Scientist: The target is 2-oxo-4-hydroxy-4-carboxy-5-ureidoimidazoline decarboxylase from Archangiaceae.

Target sequence: MSRLAWLNGLSAEEAQAEFMRCCGVRTWAAALARARPFASEAALFEQADALWARTGPEEWREAMTHHPRIGDVSRLREKYKATGAWSEQEQRGMEGAGGDVIQALADGNRDYEARFGFIFLVCATGKSAAQMLGLLRERISNPPDQELRVAAGEQAKITHIRLEKLLAP

Starting minibinder: MDPNFKKTDENMKKVRKTIKESLEEIKKIPSKFISKEERELIELIEEYHEDIESDDPMGAIILYYAAIVAKRLLLFILKKEKNQ

Predicted structure:
Amino acid sequence: MSRLAWLNGLSAEEAQAEFMRCCGVRTWAAALARARPFASEAALFEQADALWARTGPEEWREAMTHHPRIGDVSRLREKYKATGAWSEQEQRGMEGAGGDVIQALADGNRDYEARFGFIFLVCATGKSAAQMLGLLRERISNPPDQELRVAAGEQAKITHIRLEKLLAP
Amino acid sequence: MDPNFKKTDENMKKVRKTIKESLEEIKKIPSKFISKEERELIELIEEYHEDIESDDPMGAIILYYAAIVAKRLLLFILKKEKNQ
């Protein structure tokens, strides 16, 4: 049984749950589940795109609530510091390049979320942490309505990648 | 773990494996060597490891840092055990 035949054969509830893992917009996921059976993978992606094109700011904000907050790195850092395991030597010698970029992303995402009311969303596939930090620093200066549209575009890219993974053998 | 880590499925499998292995090794250490603060950090790392999807864009960064912390916590606790 192909992955597409499997997906077409799911119950409505099961299919909606699978599509919610690709994009956390309930109405989008329900509508895509109702559009089954899909004759091809291309038909599925075309329908997914068509349904996404009908969404607006309410749906876009909903989608963003289904991603973890990068501020959770700060929770990990605070708990790690509380153990006493984090020494100045370890900080200087072991965490500099990677830890510094990750902490800057956590700090930047906190500022971004405070400004816009939603988390910083970026399709991370193929990007380094440093590249994502650069994008955050550019985007935090965008007008709010423009930034919401940019974030929605990133969600669409993530949705495509996750649909590809859903259909992969 | 490479500080310029790029997200891929294979790299995320390694990240999760590091977390799991580090936590499993900590469980073999007698609880008397594990402080309250260390138990709280272990619980937080387990929560993130179980709840955060590997292919989530922000989740990958959180899991990467969690793997670093899990490994370092294990080494810290092992040093305390040896000093007893």

Colleague: All structures and binding effects here are predicted, not measured.

Scientist: What does p.Arg72Pro do in the binder's third helix?

Colleague: Predicted binding is essentially unchanged. Arginine rests against target Tyr80, whereas proline meets target Gln89. Binder Lys79 gains a salt bridge to target Glu88, but some contacts with target Thr83 disappear. The starting design stays.

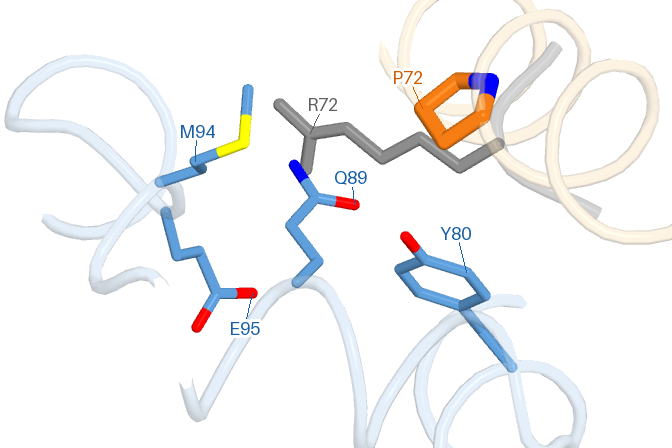
The p.Arg72Pro site, with the old side chain gray, the new one orange, and target Tyr80, Gln89, Met94 and Glu95 blue. The close-ups each come from a single predicted structure, whose polar contacts are dashed; some don't hold up in repeat predictions, and the text doesn't count them.

Scientist: And p.Val69Thr, in the same helix?

Colleague: It ranks level with the start and is not kept. Threonine, polar but shaped like valine, preserves the contact with target Tyr80.

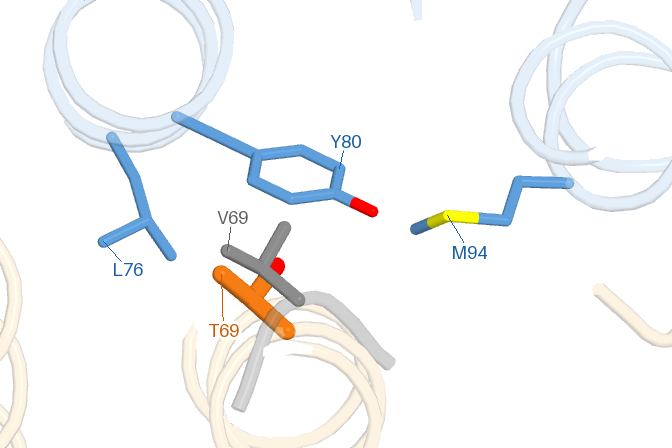
The p.Val69Thr site with target Leu76, Tyr80 and Met94.

Scientist: What about a larger side chain there, p.Val69Phe?

Colleague: Again, predicted binding hardly moves, so valine stays. The ring keeps target Tyr80 and adds Leu76 and Arg77, but binder Tyr65 loses those same partners, suggesting that contact is merely redistributed.

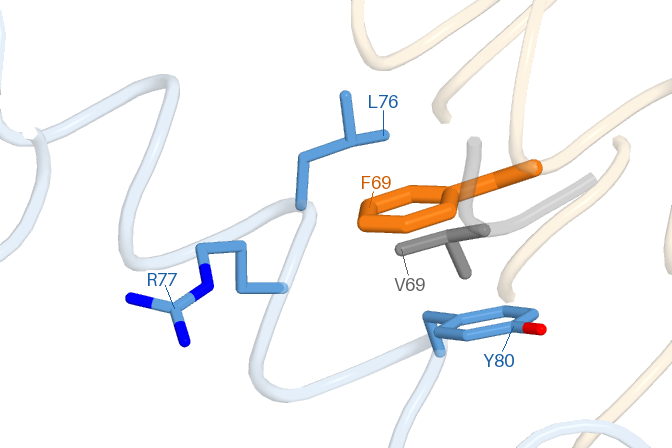
The p.Val69Phe site with target Leu76, Arg77 and Tyr80.

Scientist: How does p.Tyr48Glu fare in the second helix?

Colleague: It is predicted to impair binding greatly and is dropped. Tyrosine hydrogen-bonds to target Asp72 and lies against target Leu76. Glutamate trades these contacts for a salt bridge to target Arg75 and puts negative charge beside Asp72. Repulsion and lost packing probably outweigh the bridge.

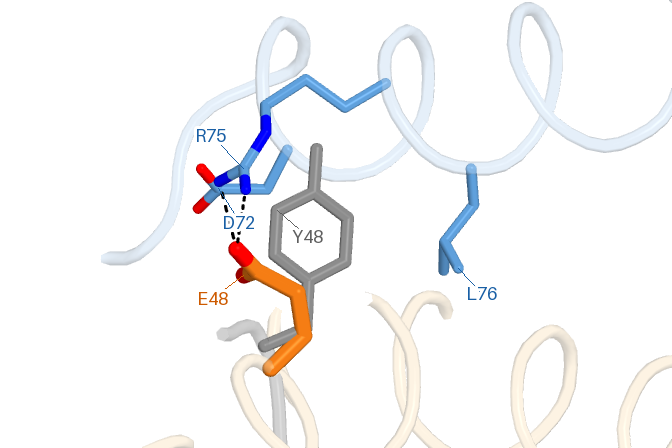
The p.Tyr48Glu site with target Asp72, Arg75 and Leu76.

Scientist: What happens with p.Met58Ala, near the start of the third helix?

Colleague: It ranks far higher and becomes the best design so far. Methionine leans on target Ile70, while alanine only grazes target Pro68, Arg69, Ile70 and Asn109. Binder Thr8 gains contact with target Ala124 and a hydrogen bond to the target's Lys127 backbone, though salt bridges to target Lys165 are lost. The smaller residue may let the binder settle differently.

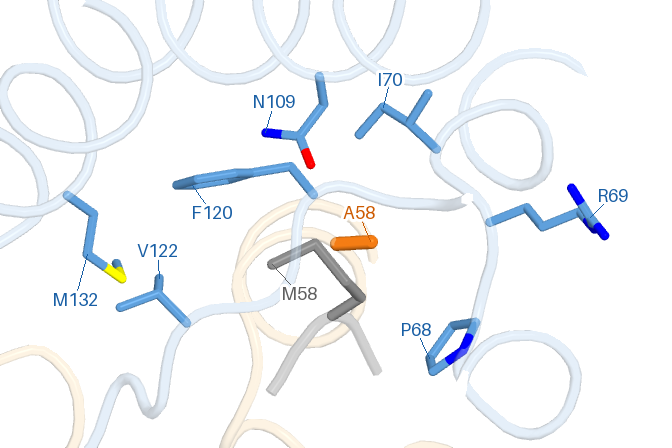
The p.Met58Ala site with target Pro68, Arg69, Ile70 and Asn109.

Scientist: With Ala58 carried forward, what about p.Phe5Leu in the N-terminal loop?

Colleague: Predicted binding is sharply reduced, so it is discarded. Phenylalanine only brushes target Ser128, whereas leucine sits against target Ile161. Binder Thr8 loses its new contacts, which suggests a displaced loop.

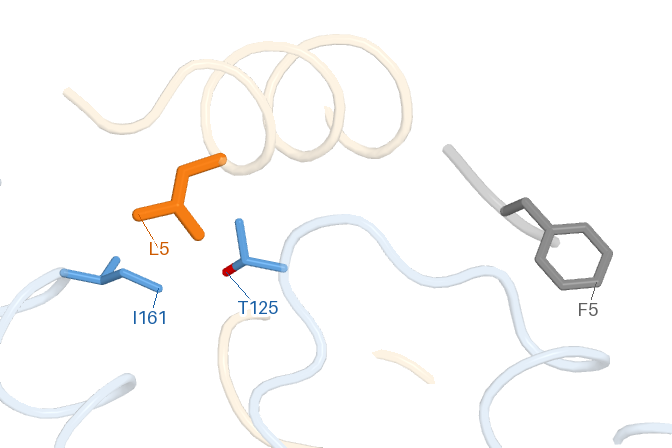
The p.Phe5Leu site with target Thr125 and Ile161, the old binder overlaid on the new pose.

Scientist: And p.Phe5Met?

Colleague: It too scores far below the best design so far. Methionine lies against target Glu164, and binder Thr8 again lets go of target Ala124 and Lys127. Phenylalanine stays; in this background it may matter more for loop placement than for direct contact.

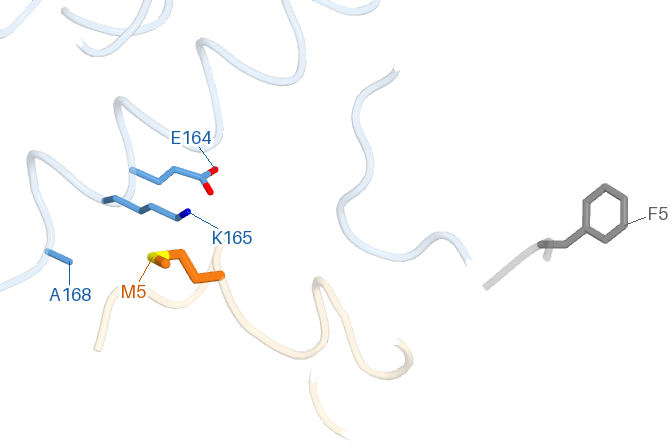
The p.Phe5Met site with target Glu164, Lys165 and Ala168, the old binder overlaid on the new pose.

Scientist: What does p.Leu44Gln do in the second helix?

Colleague: It is expected to reduce affinity substantially and is not kept. Leucine nestles against target Arg75, Leu76 and Lys79. Glutamine loses Arg75, and binder Glu40 loses its salt bridge to target Lys79. Arginine and lysine have long hydrocarbon stems, so this patch probably prefers a nonpolar partner despite its charges.

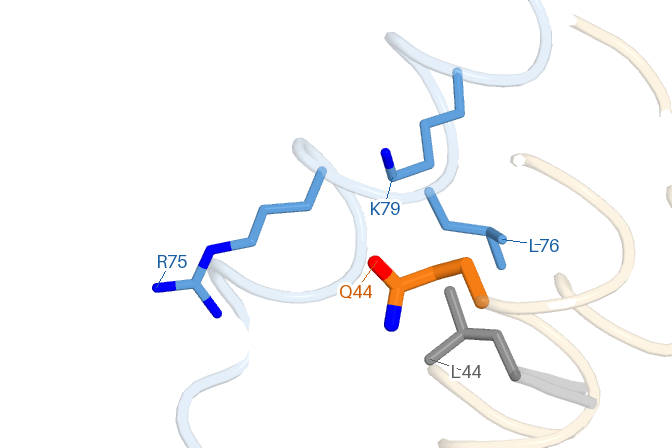
The p.Leu44Gln site with target Arg75, Leu76 and Lys79.

Scientist: How about p.Lys7Phe in the N-terminal loop?

Colleague: Predicted binding is improved, making this the best design so far. Lysine simply touches target Gly126. Phenylalanine lies against target Ser128, Ala129 and Met132, while its backbone hydrogen-bonds to those of target Gly126 and Lys127. Binder Thr8 loses its hold, but binder Met1 and Pro3 reach target Ile102 and Val101, respectively. The hydrophobic ring plausibly anchors a new loop arrangement.

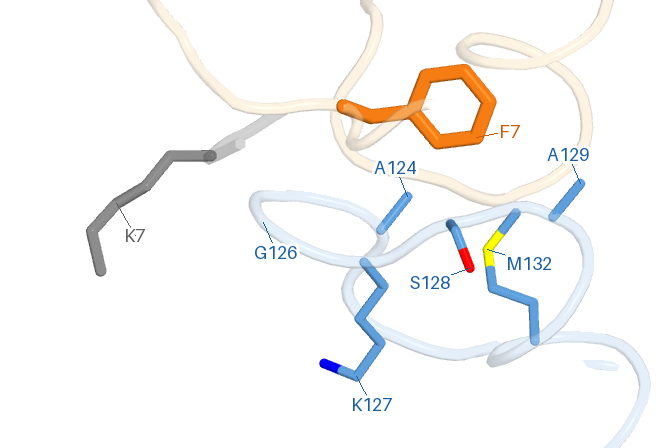
The p.Lys7Phe site with target Gly126, Lys127, Ser128, Ala129 and Met132, the old binder overlaid on the new pose.

Scientist: Keeping Phe7, what follows from p.Glu37Lys in the second helix?

Colleague: It ranks about the same, so glutamate stays. Lysine retains target Ala82 and loses Thr83. Neither is charged, which may explain why the reversal is tolerated.

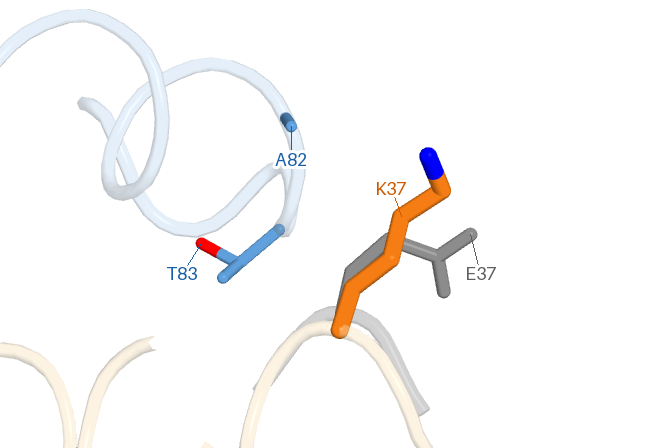
The p.Glu37Lys site with target Ala82 and Thr83.

Scientist: Back in the loop, what about p.Phe5Ile?

Colleague: Predicted binding is unchanged, and the mutation is set aside. Both residues only skim target Lys127, Ser128 and Ala129. Binder Phe7 may now hold the loop, but side chain and background both differ from the earlier rounds here, so that is uncertain.

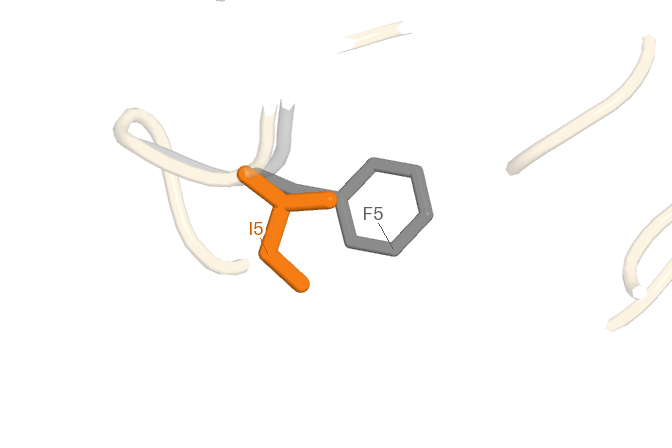
The p.Phe5Ile site, with no target residue near enough to draw.

Scientist: And p.Phe7Tyr/p.Glu38Lys, in the loop and second helix?

Colleague: The pair scores level with the best design so far and is not adopted. Tyrosine preserves the backbone hydrogen bonds and contacts with target Ser128 and Met132, though not Ala129. Lysine touches target Thr83 just as glutamate does.

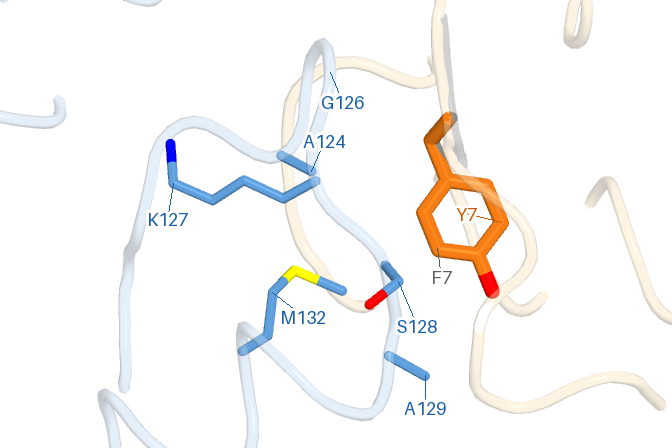
The p.Phe7Tyr site with target Gly126, Lys127, Ser128, Ala129 and Met132.

Scientist: What does p.Pro57Gln/p.Phe76Lys do in the third helix?

Colleague: Expected affinity stays about the same, so neither is kept. Glutamine retains proline's contacts with target Phe120, Val122 and Met132, adding hydrogen bonds to target Asn109 and the Val122 backbone. Lysine exchanges phenylalanine's contact with target Ala85 for Trp86 and a hydrogen bond to the target's Thr83 backbone. The mutations could be individually neutral or cancel out.

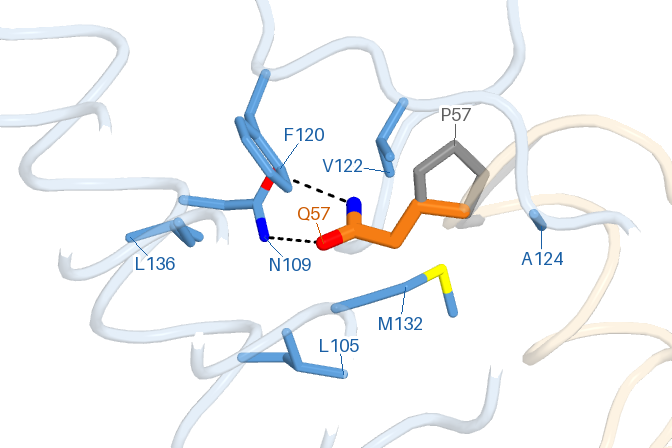
The p.Pro57Gln site with target Asn109, Phe120, Val122 and Met132.

Scientist: How does p.Met1Leu/p.Val69Met fare, at the N-terminus and in the third helix?

Colleague: It makes little difference to predicted binding and is left behind. Binder residue 1 moves from target Val101 and Ile102 to Glu95 and Gly98, making backbone hydrogen bonds with target Met94 and Gly98. Binder Met69 adds target Leu76 to Tyr80, while binder Pro3 loses its backbone bond to target Ala129.

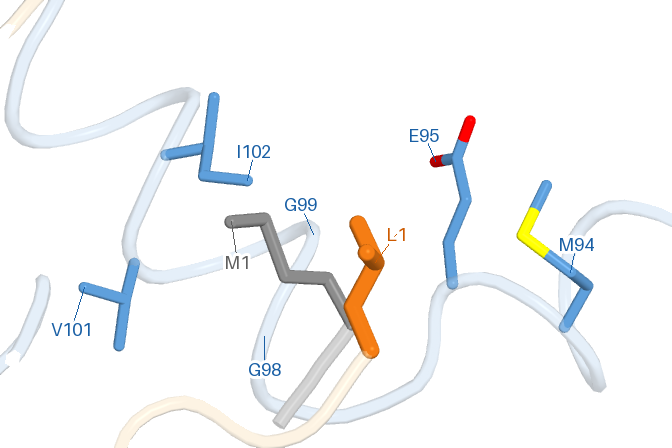
The p.Met1Leu site with target Met94, Glu95, Gly98, Val101 and Ile102.

Scientist: What about p.Tyr65Pro, within the third helix?

Colleague: It ranks far lower, and tyrosine stays. Proline keeps target Val73, Leu76 and Ile102 but loses Arg77. Backbone bonds from binder Pro3 to target Ala129 and binder Asp55 to target Ala124 also vanish. Lacking an amide hydrogen, proline may distort the helix at this central part of the interface.

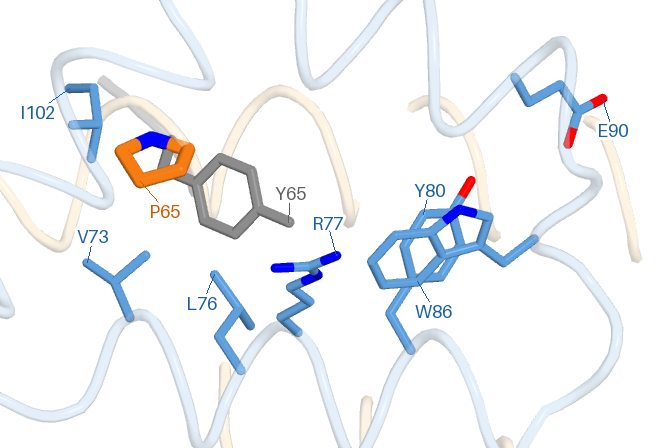
The p.Tyr65Pro site with target Val73, Leu76, Arg77 and Ile102.

Scientist: And p.Pro57Asn/p.Ala58Met, at the start of that helix?

Colleague: Together they are predicted to improve binding, giving a new best design so far. Unlike proline, asparagine can donate hydrogen bonds, and it bonds to the backbone of target Phe120 and Val122 while touching target Leu121 and Met132. The restored methionine adds target Ile70 to alanine's partners, Pro68 and Arg69. Neither mutation can be credited alone, but the earlier preference for alanine may depend on its neighbors.

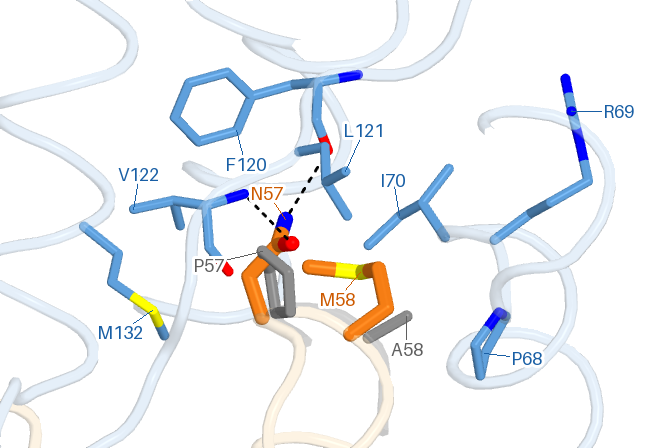
The p.Pro57Asn/p.Ala58Met sites with target Pro68, Arg69, Ile70, Phe120, Leu121, Val122 and Met132.

Scientist: On that design, what does p.Lys6Ser/p.Glu47Gln do in the loop and second helix?

Colleague: Predicted binding is unchanged, so neither is retained. Serine replaces lysine's glancing contacts with a hydrogen bond to the target's Gly126 backbone. Glutamate only grazes target Arg75, and glutamine has no stable partner. Both positions appear peripheral.

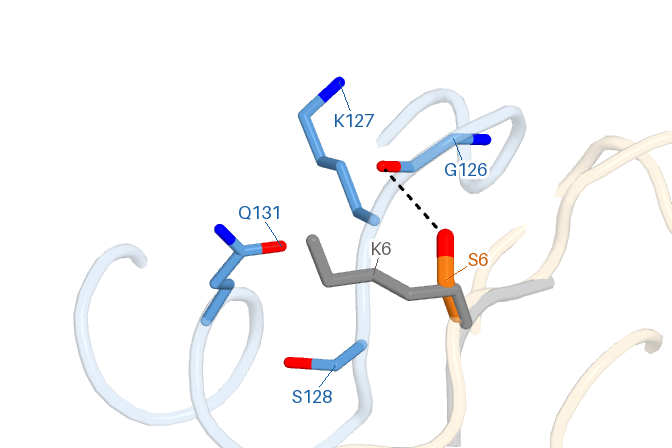
The p.Lys6Ser site with target Gly126, Lys127, Ser128 and Gln131.

Scientist: Which design ranks highest overall?

Colleague: The one carrying p.Lys7Phe/p.Pro57Asn, with its original Met58 restored. It scores far above the start, and its interface is predicted with confidence.

Final sequence: MDPNFKFTDENMKKVRKTIKESLEEIKKIPSKFISKEERELIELIEEYHEDIESDDNMGAIILYYAAIVAKRLLLFILKKEKNQ

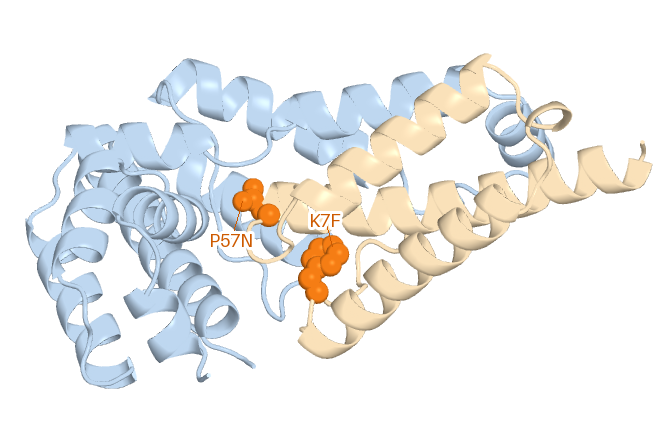
The whole final complex, with the target pale blue, the binder pale orange and side chains differing from the start as orange spheres.

Scientist: What does this target want from a binder?

Colleague: The predictions favor an aromatic residue at binder position 7, against target Ser128 and Met132, with its backbone bonded to target Gly126 and Lys127. They also favor binder Asn57, bonding to the target backbone at Phe120 and Val122, paired with binder Met58. With proline at 57 in the starting design, they prefer alanine at 58.

Along the binder's helices, they favor nonpolar Leu44 and aromatic Tyr48 and Tyr65 around target Leu76. Acidic binder residues Glu53, Asp55 and Asp56 complement target Arg162 and Lys165 in the model, though no round tests them. Binder positions 37, 69 and 72 tolerate the mutations tried, without predicted gain.

The predictions argue against negative charge at binder position 48 beside target Asp72, polar glutamine at 44, proline at 65, and leucine or methionine at 5, at least while position 7 is lysine.